Redesigning a minibinder for an ArsR family regulator

The target was a DNA-binding transcriptional regulator of the ArsR family, from Nonomuraea.

Target sequence: MEITDPRAMRALAHPLRLDLIDLLGRIGPATAAVCARHLGSTQASCSFHLRQLAKYGYVVQAESEDQRERPWRVADLRQSWSASEGGIAAAELERVFVEREAVRLLDWSQARPEAPEEWRSAAFLSGVTAPLTARELDEVGERLLEVLAPYIARTTGQASVPEDARFVRILLTGTPLPEDS

Starting binder: SSSNETPEEALQRAIKAMKKAKKDGDPDAAEEAVKDFLRAARKKGRGEQLFMMIMGDAQIAALAHQ

Backbone model:
């Protein structure tokens, strides 16, 4: 895989490809048909994008033990994965990522009336504006991710995940506002 | 401690620590390795940070199925 190649980073700059990587992380190995059902897409479309992701080493096919279609899984980290400065490819990835997050926020807004009350109450959407230095903003970002680290680190160890746990998407962003002249 | 470590090296160490923590029942070690990865990823440029977070998050989540 050639991450220094702009095409490798650009290969992630597709909403369905980001959805596929996220899904395979959450549910484990899955066929293109299973992915399509979860994502509301077609098996053909998912299969195409999985093959494109595999071309750049982001996913691999797992062994099939029962002669069924081979499942796909997120590839193991490889040393050839170096995140070098991507320029235009990085901007494309960021744009697709942000657009996809906006769609998720709108999807929850539509789903909320039918969601269980406990999840409607726990879900949150907040924005704050505060005067910070660049160093302070960097420190806030680090601390926010550290709050999440125990939940990111959850594994299949002894009783580490409550039975009523549900996957939750948390978007963190902090950006300076334009300067007043 | 981890200031010279690349985000890729920090992610590899986090994955190894999480596998060992699962075997040993030591989630504190896994949590600390995740924190080190998060710090390392944030020290890179914006595109690199986003890329490493996307792939790191997916690979960490995938460990639950191994």
């Amino acid at each position: 895989m050639e991450i220094t190649d702009p095409r490798a980073m650009r290969a992630l700059a597709h909403p369905l490809r980001l959805d596929l990587i996220d899904l395979l992380g959450r549910i484990g190995p899955a066929t293109a048909a299973v992915c399509a059902r979860h994502l509301g897409s077609t098996q053909a479309s998912c299969s195409f994008h999985l093959r494109q992701l595999a071309k750049y080493g982001y996913v691999v096919q797992a062994e099939s033990e029962d002669q069924r279609e081979r499942p796909w899984r997120v590839a193991d980290l490889r040393q050839s994965w170096s995140a070098s400065e991507g320029g235009i490819a990085a901007a494309e990835l960021e744009r697709v990522f942000v657009e996809r997050e906006a769609v998720r926020l709108l999807d929850w807004s539509q789903a909320r009336p039918e969601a269980p009350e406990e999840w409607r109450s726990a879900a949150f959407l907040s924005g704050v504006t505060a005067p910070l230095t660049a160093r302070e903003l960097d420190e806030v970002g680090e601390r926010l991710l550290e709050v999440l680290a125990p939940y990111i680190a959850r594994t299949t160890g002894q009783a580490s995940v409550p039975e009523d746990a549900r996957f939750v998407r948390i978007l963190l962003t902090g950006t300076p506002l334009p300067e007043d002249s | 401690s981890s200031s010279n470590e690349t985000p890729e090296e920090a992610l590899q160490r986090a994955i190894k620590a999480m596998k060992k923590a699962k075997k040993d029942g030591d989630p504190d070690a896994a949590e600390e390795a995740v924190k080190d990865f998060l710090r390392a990823a944030r020290k890179k440029g914006r595109g690199e940070q986003l890329f490493m977070m996307i792939m790191g998050d997916a690979q960490i989540a995938a460990l639950a199925h191994q």

Every structure and binding outcome described here was computed by a model, not measured.

Step 1 replaced I with S at binder position 60, in helix 3. One would expect this variant to bind more weakly than the incumbent, the best design so far, which remained the starting sequence. Isoleucine had grazed target I152, while serine only brushed T155 and T156, suggesting that even a marginal nonpolar contact was useful.

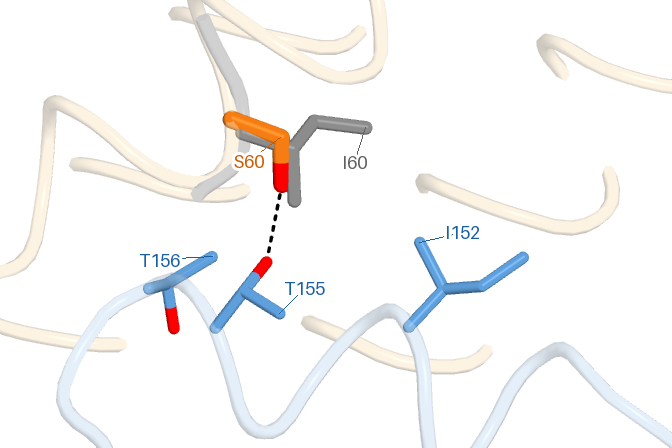
I to S at position 60 near target I152, T155 and T156, with the old side chain gray, the new one orange and target residues blue. The close-ups each come from a single predicted structure, whose polar contacts are dashed; the discussion ignores those that don't recur across predictions.

Step 2 tried A to Y at position 58, also in helix 3. Put simply, the binder was predicted to stick less tightly, and the replacement was dropped. Alanine had nestled against target I21 and V74. Tyrosine kept I21 but traded V74 for the charged D22, probably because its ring was too large for the original niche.

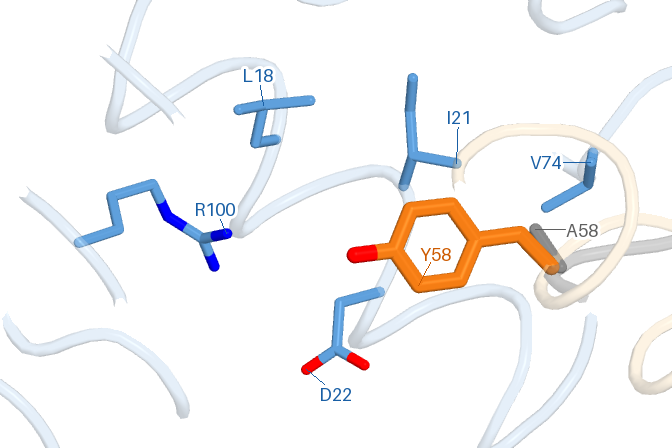
A to Y at position 58, with target I21, D22 and V74.

Step 3 changed E to P at position 48, early in helix 3. With proline in place, predicted binding roughly matched the incumbent's, so glutamate stayed. Proline still rested on target A83 and S84 but lost the hydrogen bond to the S84 backbone. That bond was either dispensable or offset by new contacts elsewhere.

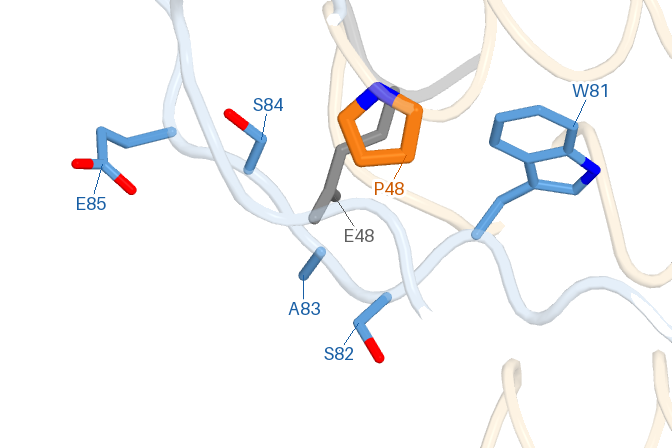
E to P at position 48, with target A83 and S84.

Step 4 combined E to V at position 48, L to E at position 50 and I to F at position 54. As I read the prediction, this was a large loss for binding, and the incumbent stood. Binder L50 had lain against target L93, E94 and F97. Glutamate lost L93 and put negative charge beside E94, a plausible penalty. Phenylalanine also left target L93, reaching I21 and D22, while valine shifted to target M9.

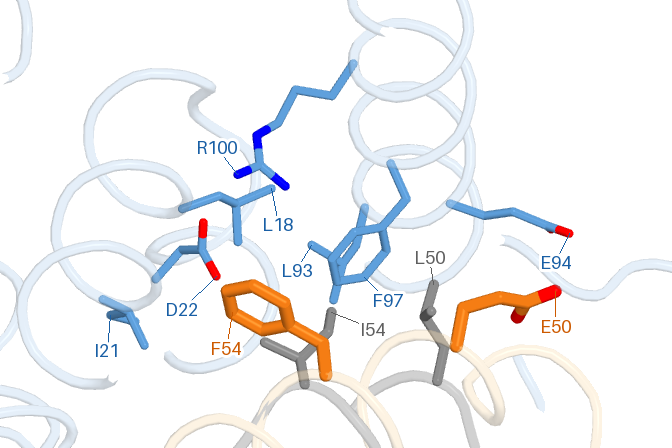
I to F at position 54 and L to E at position 50, with target L93, E94 and F97.

Step 5 brought R to N at position 39, R to A at position 46 and A to L at position 62. Weaker binding would be expected, and none was kept. In helix 2, binder R39 had formed salt bridges with target E142 and E146, which neutral asparagine could not. Alanine gave up a faint contact with target E94, and leucine gained one with target R73.

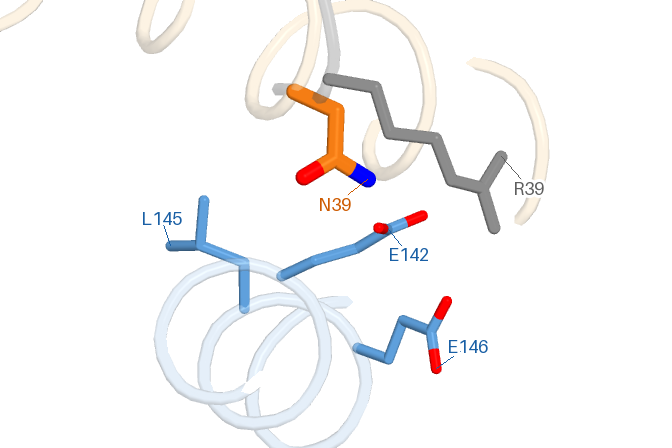
R to N at position 39, with target E142, L145 and E146.

Step 6 tested E to F at position 31, R to Y at position 42 and H to E at position 65. In short, the modelled grip was far weaker, and the set was discarded. Binder R42 had paired with target D138, H65 had hydrogen-bonded to the target backbone, and E31 had touched target A149 and P150. The variant could not be placed reliably, leaving its contacts unknown.

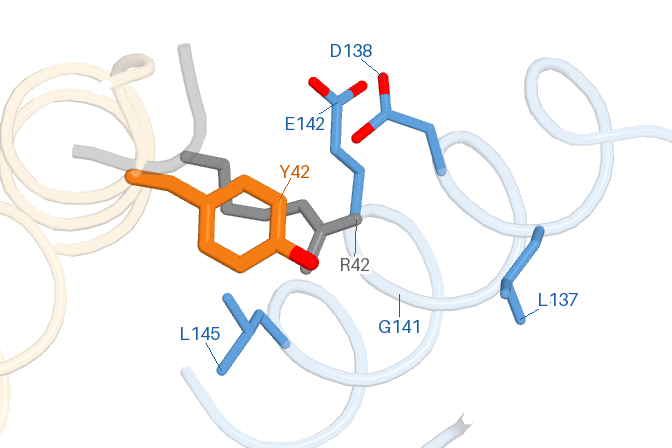
R to Y at position 42, with target D138, E142 and L145.

Step 7 changed A to M at position 30, in helix 2. With methionine in place, the binder was predicted to outbind the incumbent, and it took over. Alanine had scarcely reached target A153, whereas the longer, flexible side chain lay against T156 and Q158, apparently filling unused space. Binder K22 also gained a hydrogen bond to the backbone of target T156.

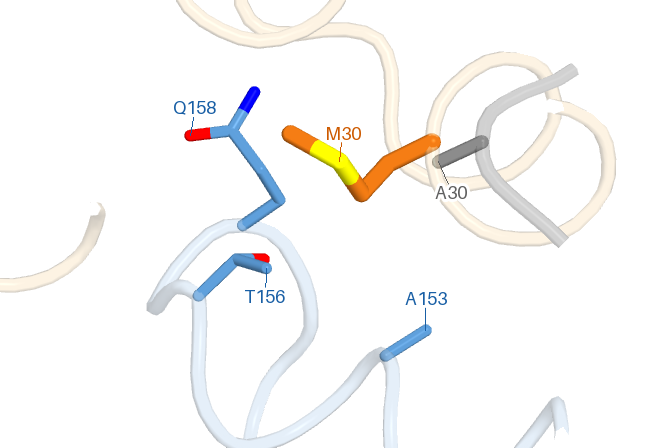
A to M at position 30, with target A153, T156 and Q158.

Step 8 combined E to M at position 8, K to N at position 22 and R to D at position 42. To my eye, this was a severe loss for predicted binding, and nothing carried forward. No trustworthy bound arrangement emerged. Aspartate would presumably repel target D138, formerly arginine's partner, and the shorter asparagine might not reach target T156.

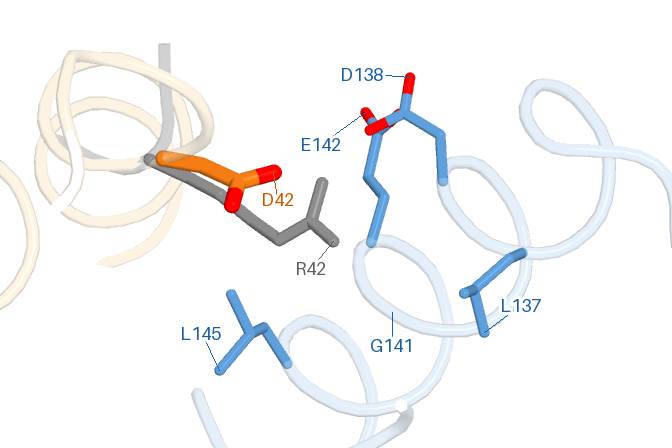
R to D at position 42, with target D138, E142 and L145.

Step 9 tried E to D at position 8, Q to N at position 12 and R to I at position 46. One would expect looser binding than with the incumbent, which stayed. Isoleucine erased a salt bridge to target E94, a possible cause. In helix 1, aspartate lost a glancing contact with target W81, while asparagine settled against target Q79.

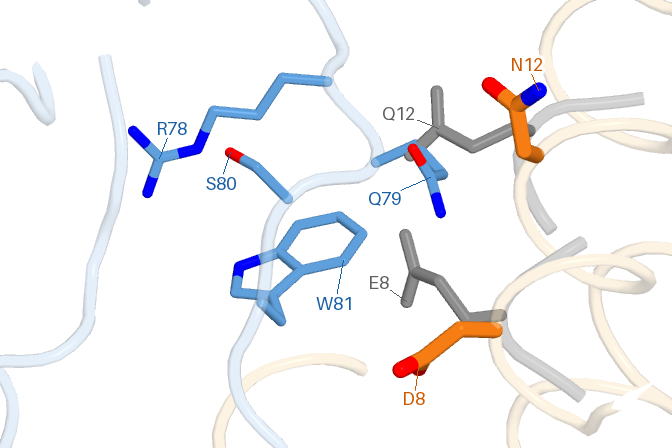
Q to N at position 12 and E to D at position 8, with target R78, Q79 and W81.

Step 10 introduced I to Y at position 15, E to Y at position 31 and R to K at position 42. Simply put, the computed hold weakened, and the set was dropped. The contacts offered little explanation: lysine preserved the salt bridge to target D138, binder Y31 still met target P150, and binder Y15 added a hydrogen bond to target D76.

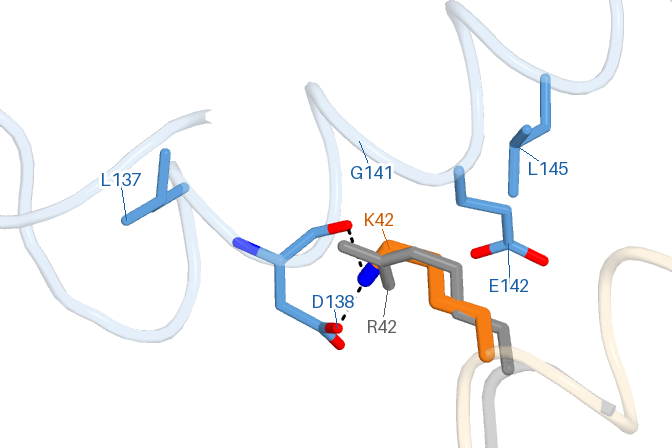
R to K at position 42, with target D138, E142 and L145.

Step 11 changed H to K at position 65, at the end of helix 3. With lysine there, the binder was predicted to underperform the incumbent, so histidine remained. Histidine had hydrogen-bonded to the backbone of target R26 and G28, and lysine lost the G28 bond. The ring's geometry may have suited this spot better than a flexible, charged chain.

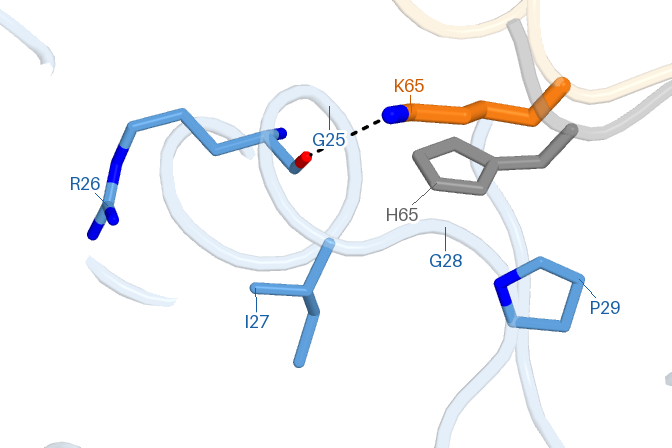
H to K at position 65, with target R26, I27 and G28.

Step 12 tested A to L at position 61, in helix 3. The way I see it, this was a non-event for predicted binding, and it was not adopted. Leucine kept the contact with target G25 and added T155, but contacts elsewhere both came and went, perhaps cancelling any benefit.

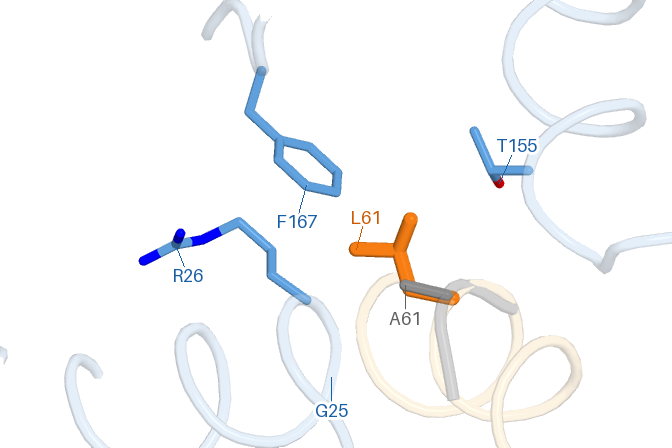
A to L at position 61, with target G25 and T155.

Step 13 combined D to E at position 26, F to S at position 37 and I to V at position 60. This variant would be expected to bind more weakly, and it was set aside. Serine lost phenylalanine's contact with target L77, and valine drew back from target I152. The lost nonpolar surface probably outweighed a new backbone hydrogen bond from binder E26 to target Q158.

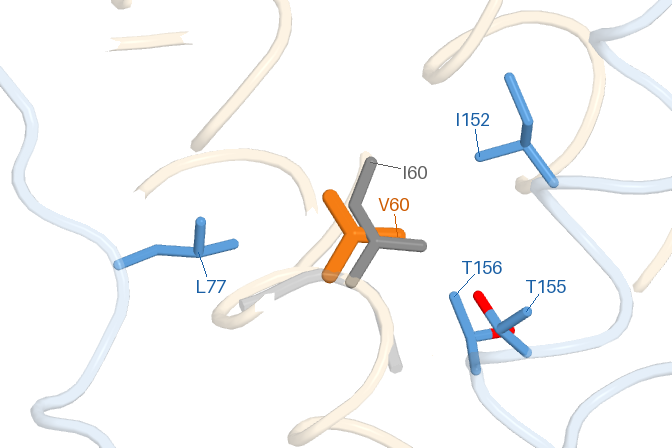
I to V at position 60, with target I152, T155 and T156.

Step 14 brought P to K at position 27, I to L at position 60 and H to R at position 65. In plain terms, the binder was modelled to stick less tightly, and the incumbent held. Lysine retained proline's contacts, but leucine moved from target I152 to T156, and arginine lost the hydrogen bond to target G28. Both shifts echoed earlier single replacements.

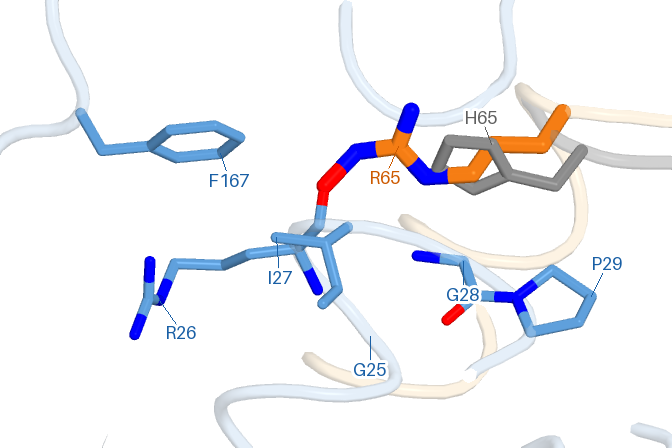
H to R at position 65, with target R26, I27 and G28.

Step 15 tried K to R at position 22, E to F at position 48 and M to A at position 55. With these in place, predicted binding fell far below the incumbent's, and all were rejected. Binder M55 had covered target L12, I21 and Y58, a hydrophobic patch that alanine hardly reached. Phenylalanine swapped a hydrogen bond to target A83 for contact with W81, and arginine lost the bond to target T156. Any of these could have contributed.

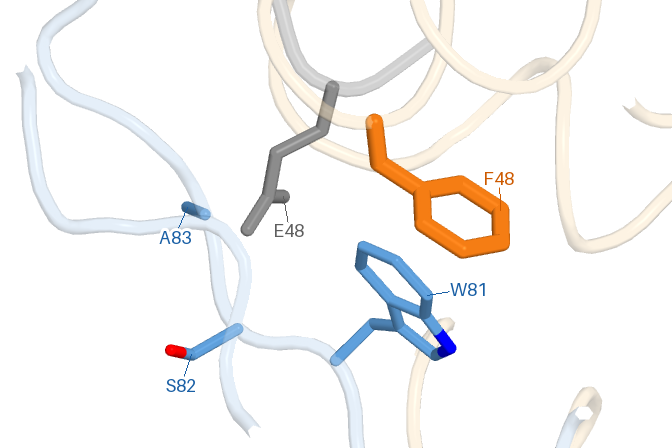
E to F at position 48, with target W81, S82 and A83.

Step 16 combined S to A at position 3, D to Q at position 57 and A to M at position 61. As I see it, this was a gain for predicted binding, and the variant became the incumbent. Glutamine removed a negative charge near target D22, though it sacrificed a salt bridge to target R169. Methionine extended alanine's contact with target G25 to R26 and T155, while position 3 stayed clear of the interface. Less repulsion and fuller packing may both have helped, but no replacement was tested alone.

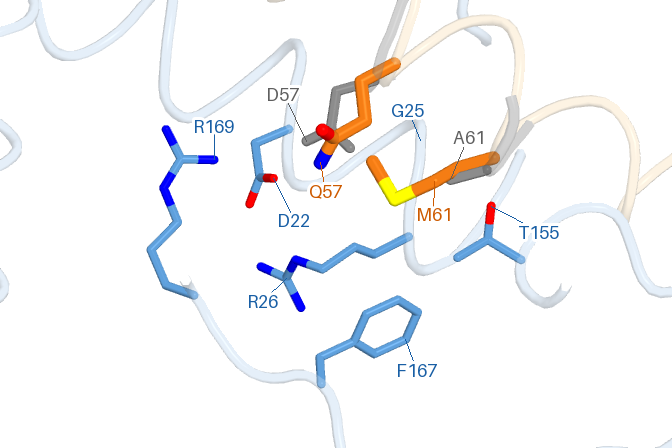
A to M at position 61 and D to Q at position 57, with target D22, G25, R26, T155 and R169.

Step 17 introduced M to Y at position 18, K to H at position 22 and F to H at position 51. One would expect weaker binding, and the incumbent was retained. Binder F51 had sat among target M9, L12, Y58 and W81. Histidine hydrogen-bonded to Y58 but lost L12, and may have been too polar there. Binder H22 lost lysine's hydrogen bonds, while binder Y18 moved from target L77 to A153.

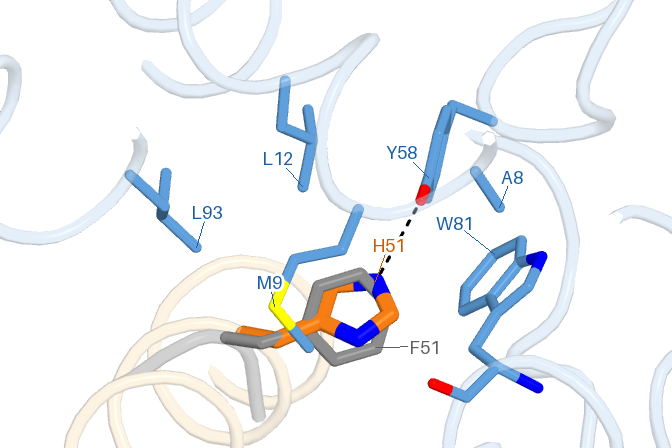
F to H at position 51, with target M9, L12, Y58 and W81.

The best design came from step 16 and was predicted to bind far better than the start. It carried S to A at position 3, A to M at position 30, D to Q at position 57 and A to M at position 61.

Final binder: SSANETPEEALQRAIKAMKKAKKDGDPDAMEEAVKDFLRAARKKGRGEQLFMMIMGQAQIMALAHQ

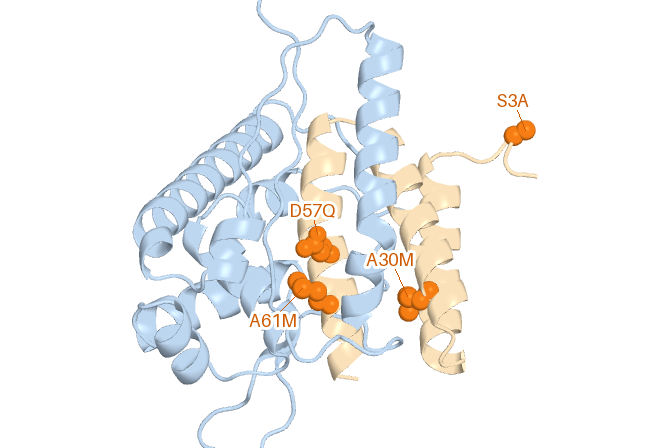
The final complex, with the target pale blue, the binder pale orange and side chains that differ from the start as orange spheres.

The predictions favored a nonpolar face on binder helix 3: L50 and I54 against target L93 and F97, F51 and M55 against target L12 and Y58, a small alanine at position 58 and isoleucine at position 60. Histidine was preferred at position 65, where it bonded to the target backbone. On helix 2, they favored methionine at position 30, reaching target T156 and Q158, and arginines at positions 39 and 42, facing acidic target D138, E142 and E146. Binder K22, a neutral Q57 and a long M61 also featured, although support for these, the arginines and most of the nonpolar face came from grouped replacements.

The models argued against acidic side chains facing target E94 or D138, a bulky ring at binder position 58, and smaller or more polar residues on the hydrophobic face. Extra contact alone did not guarantee tighter predicted binding, as leucine at position 61 showed.